Mutational analysis of a minibinder designed against TraD

The target was the bacterial conjugal transfer protein TraD.

Target sequence used: MRAWQVERRKRTRQLIELGGLVIKAGIVELTNDDRTTIYGAMLWMAAKLQSDEGEHARNLWTAKGRQTFDGERREEQMGGRA

Starting minibinder: MEEFDIEEVKEVLREYYEEGVNPHYFKFFPYFLALIYPDVTQEDLEELKKFVNELIEEWEAAQ

Folding the sequences together gives this model.
């Protein structure tokens, strides 16, 4: 596989995973799949990250995401695969 | 150089599916393609949505 094809597959994977996070967080359902609202929310996130509170926000968001991922893993181990 | 390749996208989705990823998480992804690849046609998006729905049906039948 050529280098540009490897990078394209990597970008495709990244986009699939990002879209999956939007679904997983419930954003599509909460916004009734309104693209304008979702885009605006993402712009707000970007502004927060660029602000003086950006590092603190990043730390809080990472902790929340990790907590949620850990909770889902525990549920699946307890028999969610039945 | 980075042209959209629908068969490559389907391969990646199936790889995640075979690894156990719930294909309901693929439902939002086609909207990202239209934003990133302006040459993606509406026909390509509908084909991908259909493919994702087929994975979802397969997954639900296997549960």
């Amino acid at each position: 596989m050529r280098a540009w094809q490897v990078e394209r597959r990597k970008r495709t994977r990244q986009l699939i995973e990002l879209g999956g996070l939007v679904i997983k967080a419930g954003i599509v359902e909460l916004t009734n799949d309104d693209r304008t609202t979702i885009y605006g929310a993402m712009l707000w996130m970007a502004a927060k990250l660029q602000s003086d509170e950006g590092e603190h926000a990043r730390n809080l968001w990472t902790a929340k995401g990790r907590q949620t991922f850990d909770g889902e893993r525990r549920e699946e181990q307890m028999g969610g695969r039945a | 150089m980075e042209e959209f390749d629908i068969e490559e996208v389907k391969e990646v989705l199936r790889e995640y599916y075979e690894e156990g990823v719930n294909p309901h998480y693929f439902k939002f992804f086609p909207y990202f393609l239209a934003l990133i690849y302006p040459d993606v046609t509406q026909e390509d998006l509908e084909e991908l949505k259909k493919f994702v729905n087929e994975l979802i049906e397969e997954w639900e039948a296997a549960q």

Binding was never measured, and all structures and outcomes described here were computed predictions.

The first candidate added F29Y and L35R to the starting design, the initial template, and its complex was predicted to form less readily. Binder Phe29 had rested against target Leu15 and Ile16, whereas binder Leu35 had no consistent partner. The candidate could not be placed reliably on the target. Both mutations added polarity to the binder's second helix, and their effects could not be separated.

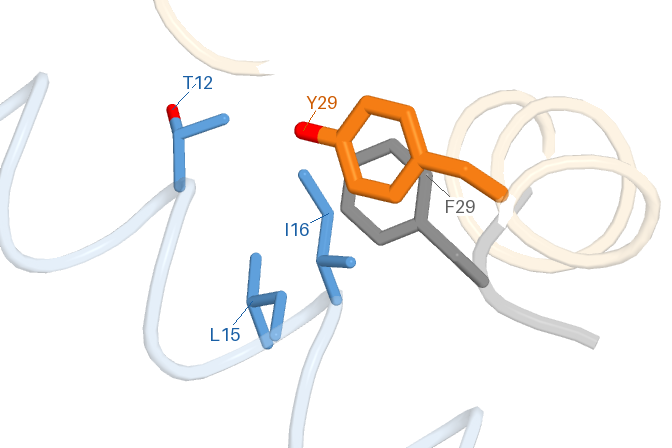
F29Y near target Thr12, Leu15 and Ile16, with the old side chain in gray, the new one in orange and target residues in blue. The close-ups each come from a single predicted structure, whose polar contacts are dashed; the discussion ignores those that don't recur across predictions.

Against the template, Y16W was predicted to leave a poorer binder. Tyr16, in the binder's first helix, had touched target Arg13, Ile16 and Glu17 and hydrogen-bonded to the glutamate. No dependable binding geometry emerged with tryptophan, perhaps because it is bulkier and lacks the hydroxyl group.

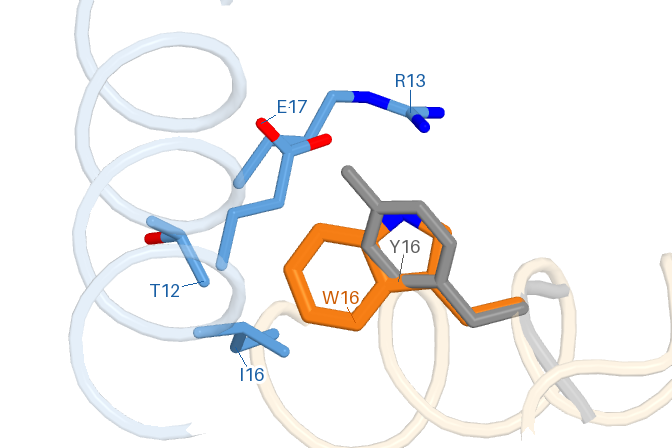
Y16W laid onto the earlier design's pose, with target Thr12, Arg13, Ile16 and Glu17.

For F29D, the computed result was poorer binding. Aspartate replaced the ring that had lain against target Leu15 and Ile16, and the binder's position became uncertain. The cost of burying a charge against two aliphatic side chains was a likely cause.

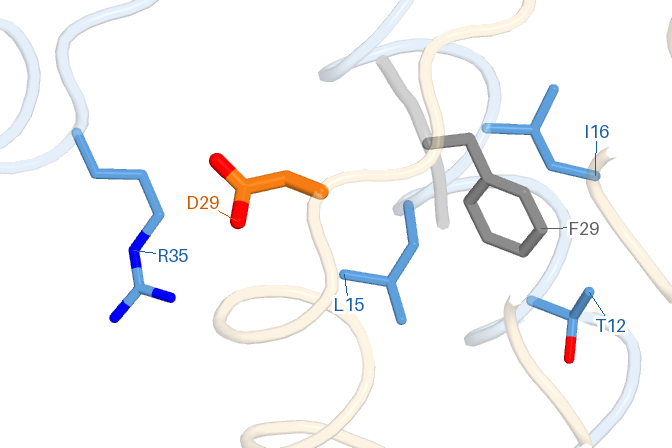
F29D laid onto the earlier design's pose, with target Thr12, Leu15, Ile16 and Arg35.

With E8L, the complex was expected to be less stable. Glu8, in the binder's first helix, had formed a salt bridge with target Arg8 and leaned against target Arg9. Leucine offered these arginines no complementary charge, which may explain why no well-defined complex was obtained.

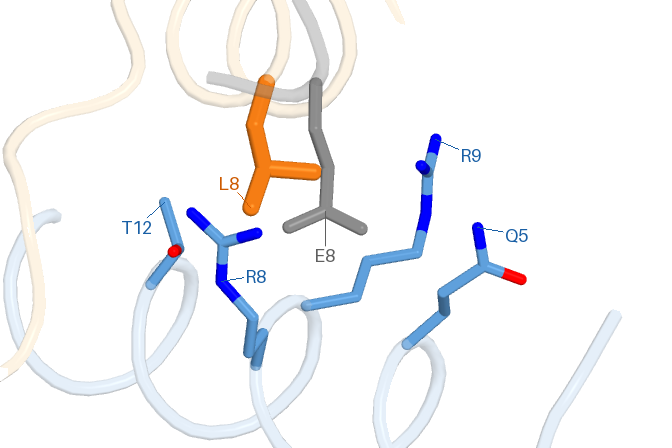
E8L beside target Gln5, Arg8, Arg9 and Thr12.

F32L was a large gain for predicted binding. In the binder's second helix, Phe32 had contacted target Leu15, Leu18 and Gly19, while leucine retained only the two leucines. The smaller, more flexible side chain presumably fitted this hydrophobic patch better and let the helices settle together. This candidate became the template.

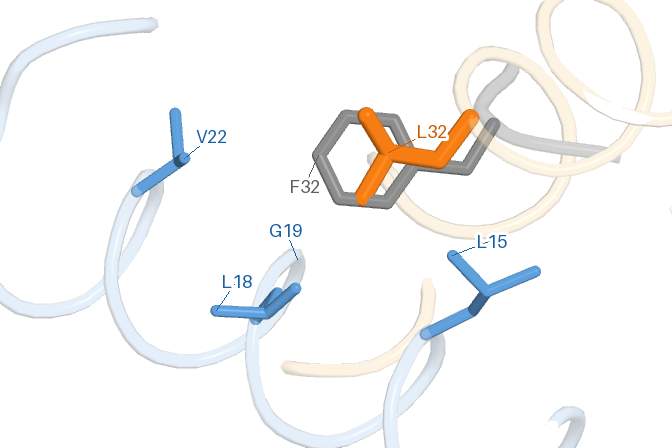
F32L among target Leu15, Leu18, Gly19 and Val22.

Relative to the new template, F29A gave a far poorer predicted binder. Binder Phe29 had reached target Thr12, Leu15 and Ile16, but alanine reached only Ile16. Binder Leu32 also lost target Leu15, although binder Asp5 gained a contact with target Arg8. A methyl group probably left too much of the ring's space empty.

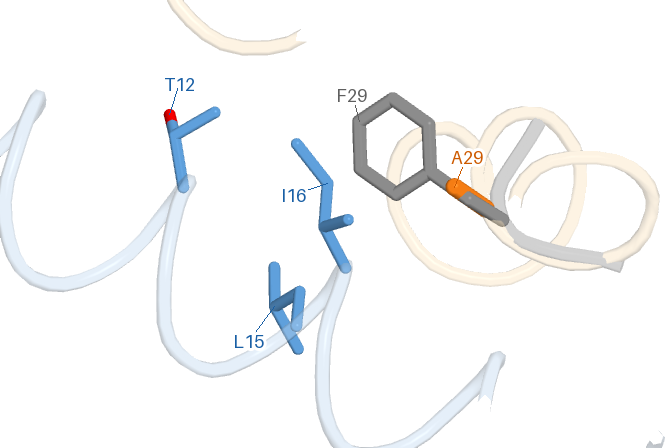
F29A with target Thr12, Leu15 and Ile16.

When E8R and F26W were introduced together, the complex was predicted to form far less readily. The first put a positive charge where binder Glu8 had met target Arg8 and Arg9, and the second enlarged binder Phe26, a second-helix residue touching target Ile16. Repulsion and crowding were both plausible, but no reliable arrangement was found and neither mutation could be singled out.

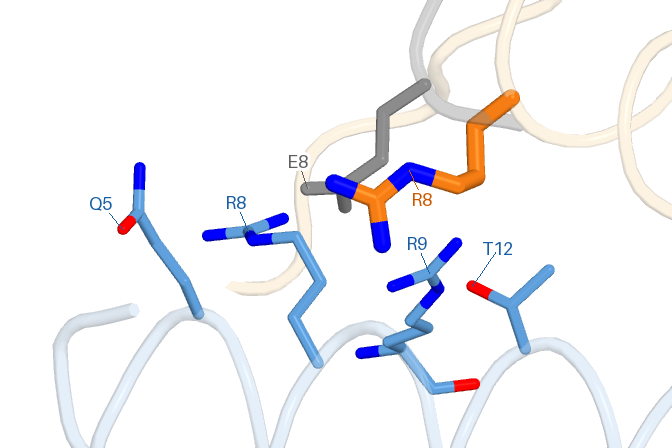
E8R with target Gln5, Arg8, Arg9 and Thr12.

I36A was predicted to yield a better binder than the template. Isoleucine and alanine, at the end of the binder's second helix, both touched target Leu15, so the contacts did not explain the difference, though relief of crowding was possible. I36A joined F32L in the template.

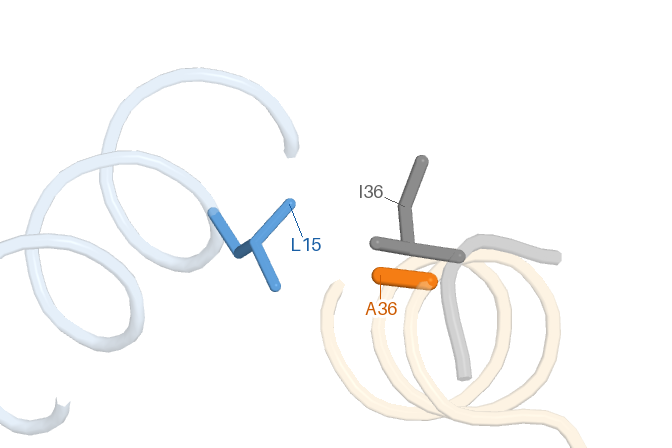
I36A next to target Leu15.

The modelled outcome of L33M was essentially unaffected binding. Leu33, in the binder's second helix, only grazed target Leu15, as did methionine. This marginal site appeared to accept either hydrophobic side chain, and the template kept leucine.

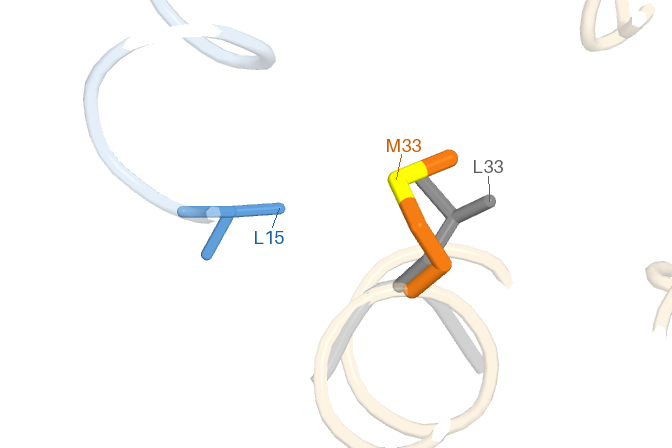
L33M near target Leu15.

Once the binder carried F29L, its complex was expected to be less stable. Leucine preserved the contacts with target Leu15 and Ile16, while binder Asp5 gained a contact with target Arg8 and binder Glu8 a hydrogen bond to target Thr12. The contacts therefore did not account for the decline. Taken with the other substitutions at this position, it suggested a preference for a large, flat, nonpolar ring.

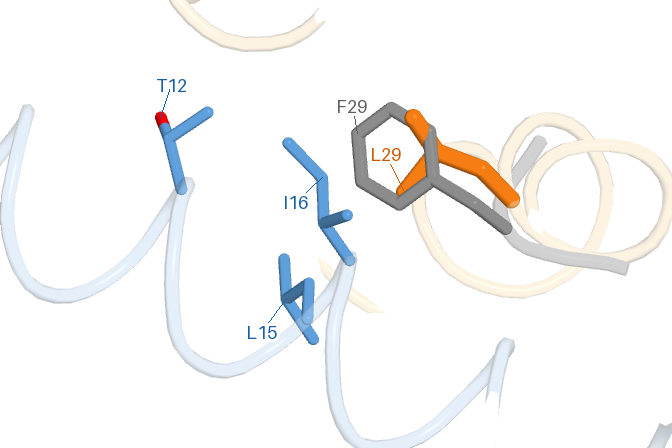
F29L beside target Thr12, Leu15 and Ile16.

Y31E was a large loss for predicted binding. Tyr31, in the binder's second helix, had hydrogen-bonded to target Asp33 and lain against target Arg35. Glutamate kept the arginine contact and added a salt bridge to it, but lost the hydrogen bond. The new charge pair apparently could not replace tyrosine's broad ring, and the nearby aspartate may have disfavored another acid.

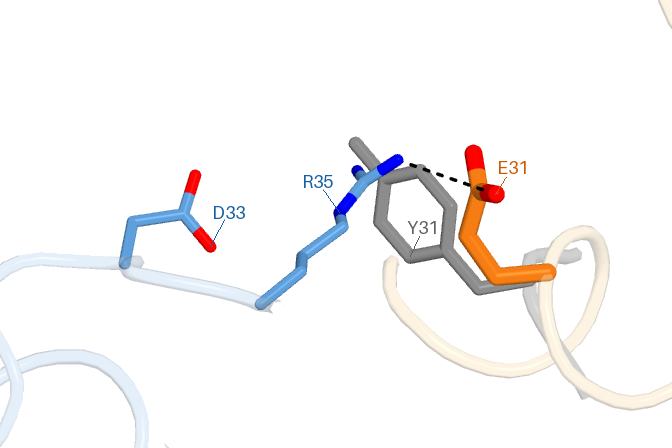
Y31E with target Asp33 and Arg35.

Compared with the template, F26L made the design a far poorer binder in the prediction. Binder Phe26 had sat against target Ile16, and with leucine no credible bound orientation remained. Hydrophobicity alone seemed insufficient here, which pointed to the size or shape of the ring.

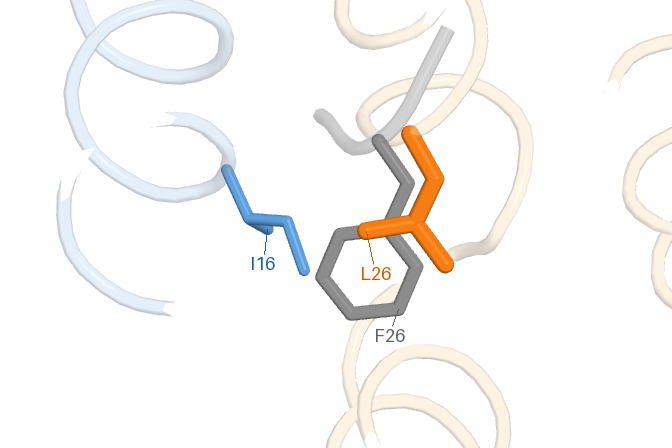
F26L next to target Ile16.

With F4D, the complex was predicted to form about as readily as before. Phe4, in the binder's N-terminal loop, had only brushed target Arg8, and aspartate made no persistent contact. Such a peripheral position probably contributed little, and the mutation was not retained.

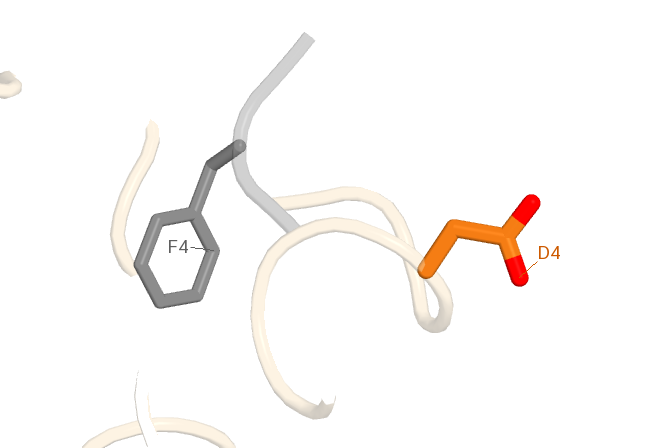
F4D with the old binder laid onto the new pose and no target residue close enough to be drawn.

V12R and Y16V together were predicted to leave a poorer binder than the template. Val12, in the binder's first helix, had nestled among target Arg9, Thr12, Arg13 and Ile16. Arginine kept the first two contacts but brought its charge close to both target arginines. Valine at binder position 16 still touched target Arg13 and Ile16 but lost Glu17 and its hydrogen bond. Binder Glu19 gained a salt bridge to target Arg13, while binder Glu8 and Glu11 lost their interactions with target Arg9, and binder Val9 lost target Thr12. Either mutation, or both, could have been responsible.

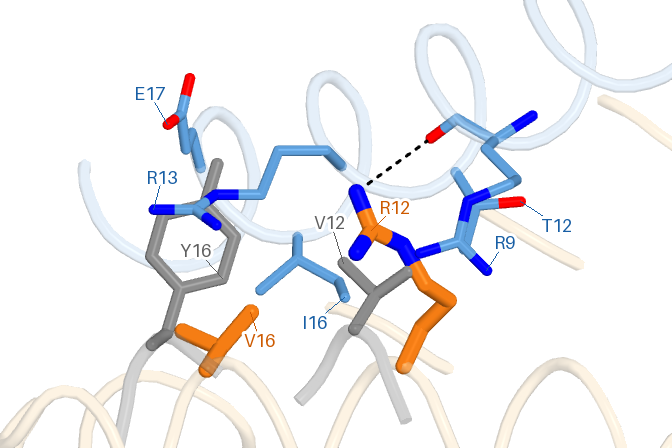
V12R and Y16V with target Arg9, Thr12, Arg13, Ile16 and Glu17.

For E3K, the computed result was little change in binding. Either residue in this binder loop hydrogen-bonded to target Arg8 through its backbone, which probably explained the tolerance of charge reversal. The template kept Glu3.

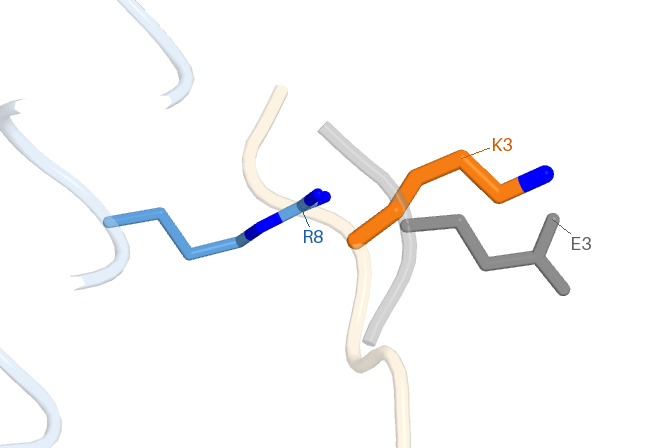
E3K beside target Arg8.

With M1P and E2P, the complex was expected to be more stable. Binder Pro1 lay against target Trp4, as methionine had, and binder Pro2 made a backbone hydrogen bond to target Arg8 where glutamate had lacked a regular partner. Prolines restrict backbone motion and may have ordered the terminus, although neither was assessed alone. Both entered the template.

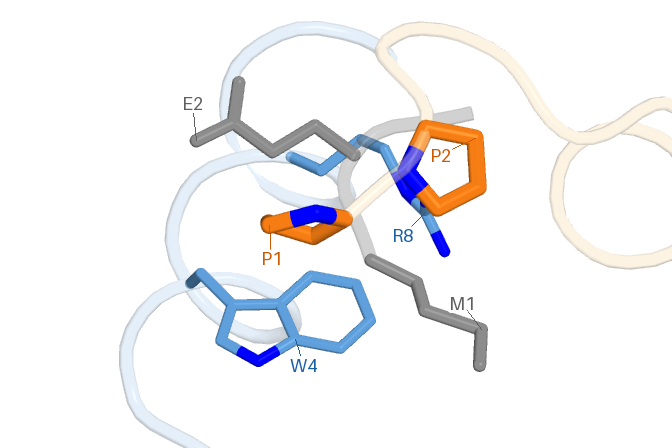
M1P and E2P with target Trp4 and Arg8.

D5Y combined with Y31E was a loss for predicted binding. Binder loop position 5 only skimmed target Arg8 before and after. Binder Tyr31 touched target Arg35 in this template, and glutamate again added a salt bridge there, but close packing was lost between binder Glu8 and target Arg8 and between binder Phe28 and target Ile38. The result agreed with that of Y31E alone, though the role of D5Y remained unresolved.

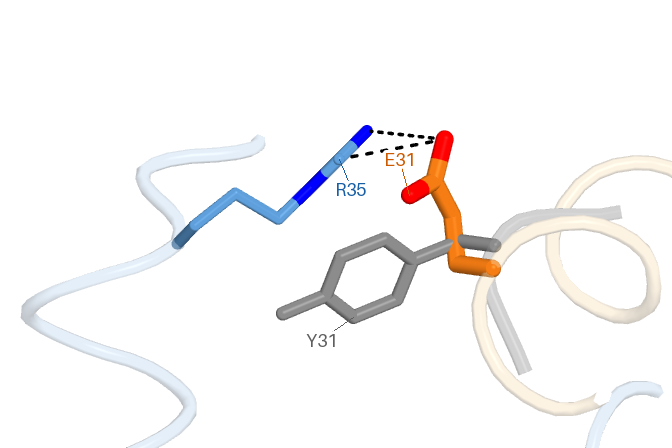
Y31E next to target Arg35.

The highest-ranked design carried M1P, E2P, F32L and I36A. It was predicted to bind far better than the starting design, and its interface was modelled with confidence.

Final sequence: PPEFDIEEVKEVLREYYEEGVNPHYFKFFPYLLALAYPDVTQEDLEELKKFVNELIEEWEAAQ

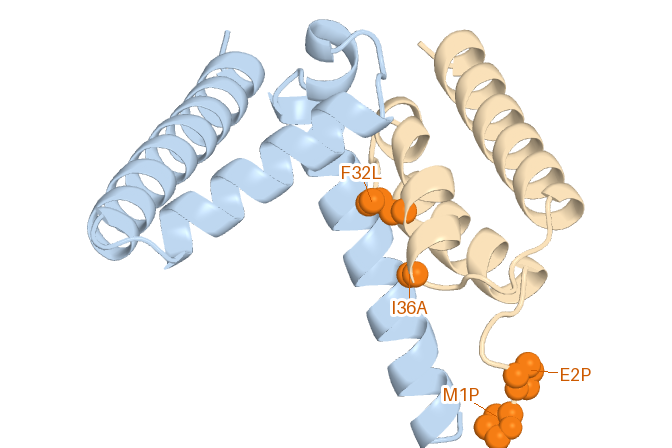
The whole final complex, with the target in pale blue, the binder in pale orange and side chains that differ from the start as orange spheres.

Overall, the predictions favored a binder that covered the target's hydrophobic stretch from Leu15 to Ile23 with nonpolar side chains of well-matched size. Binder positions 26 and 29 did best with phenylalanine, whereas positions 32 and 36 preferred the smaller leucine and alanine, respectively. Binder Tyr25 and Phe28 extended this surface but were never varied, and binder Tyr31 served better than an acid beside target Arg35.

Along the target's arginine-rich segment, the favored design paired binder Glu8, Glu11 and Glu15 with target Arg8 and Arg9, kept a compact valine at binder position 12, and hydrogen-bonded binder Tyr16 to target Glu17. The proline pair suited the binder's N-terminus, while its positions 3, 4 and 33 tolerated the substitutions tried. The predictions argued against replacing the aromatic residues at binder positions 16, 26, 29 and 31, removing the acid at position 8, or burying charge against target Leu15 and Ile16. On the weaker evidence of paired mutations, they also disfavored positive side chains directed at the target's arginines.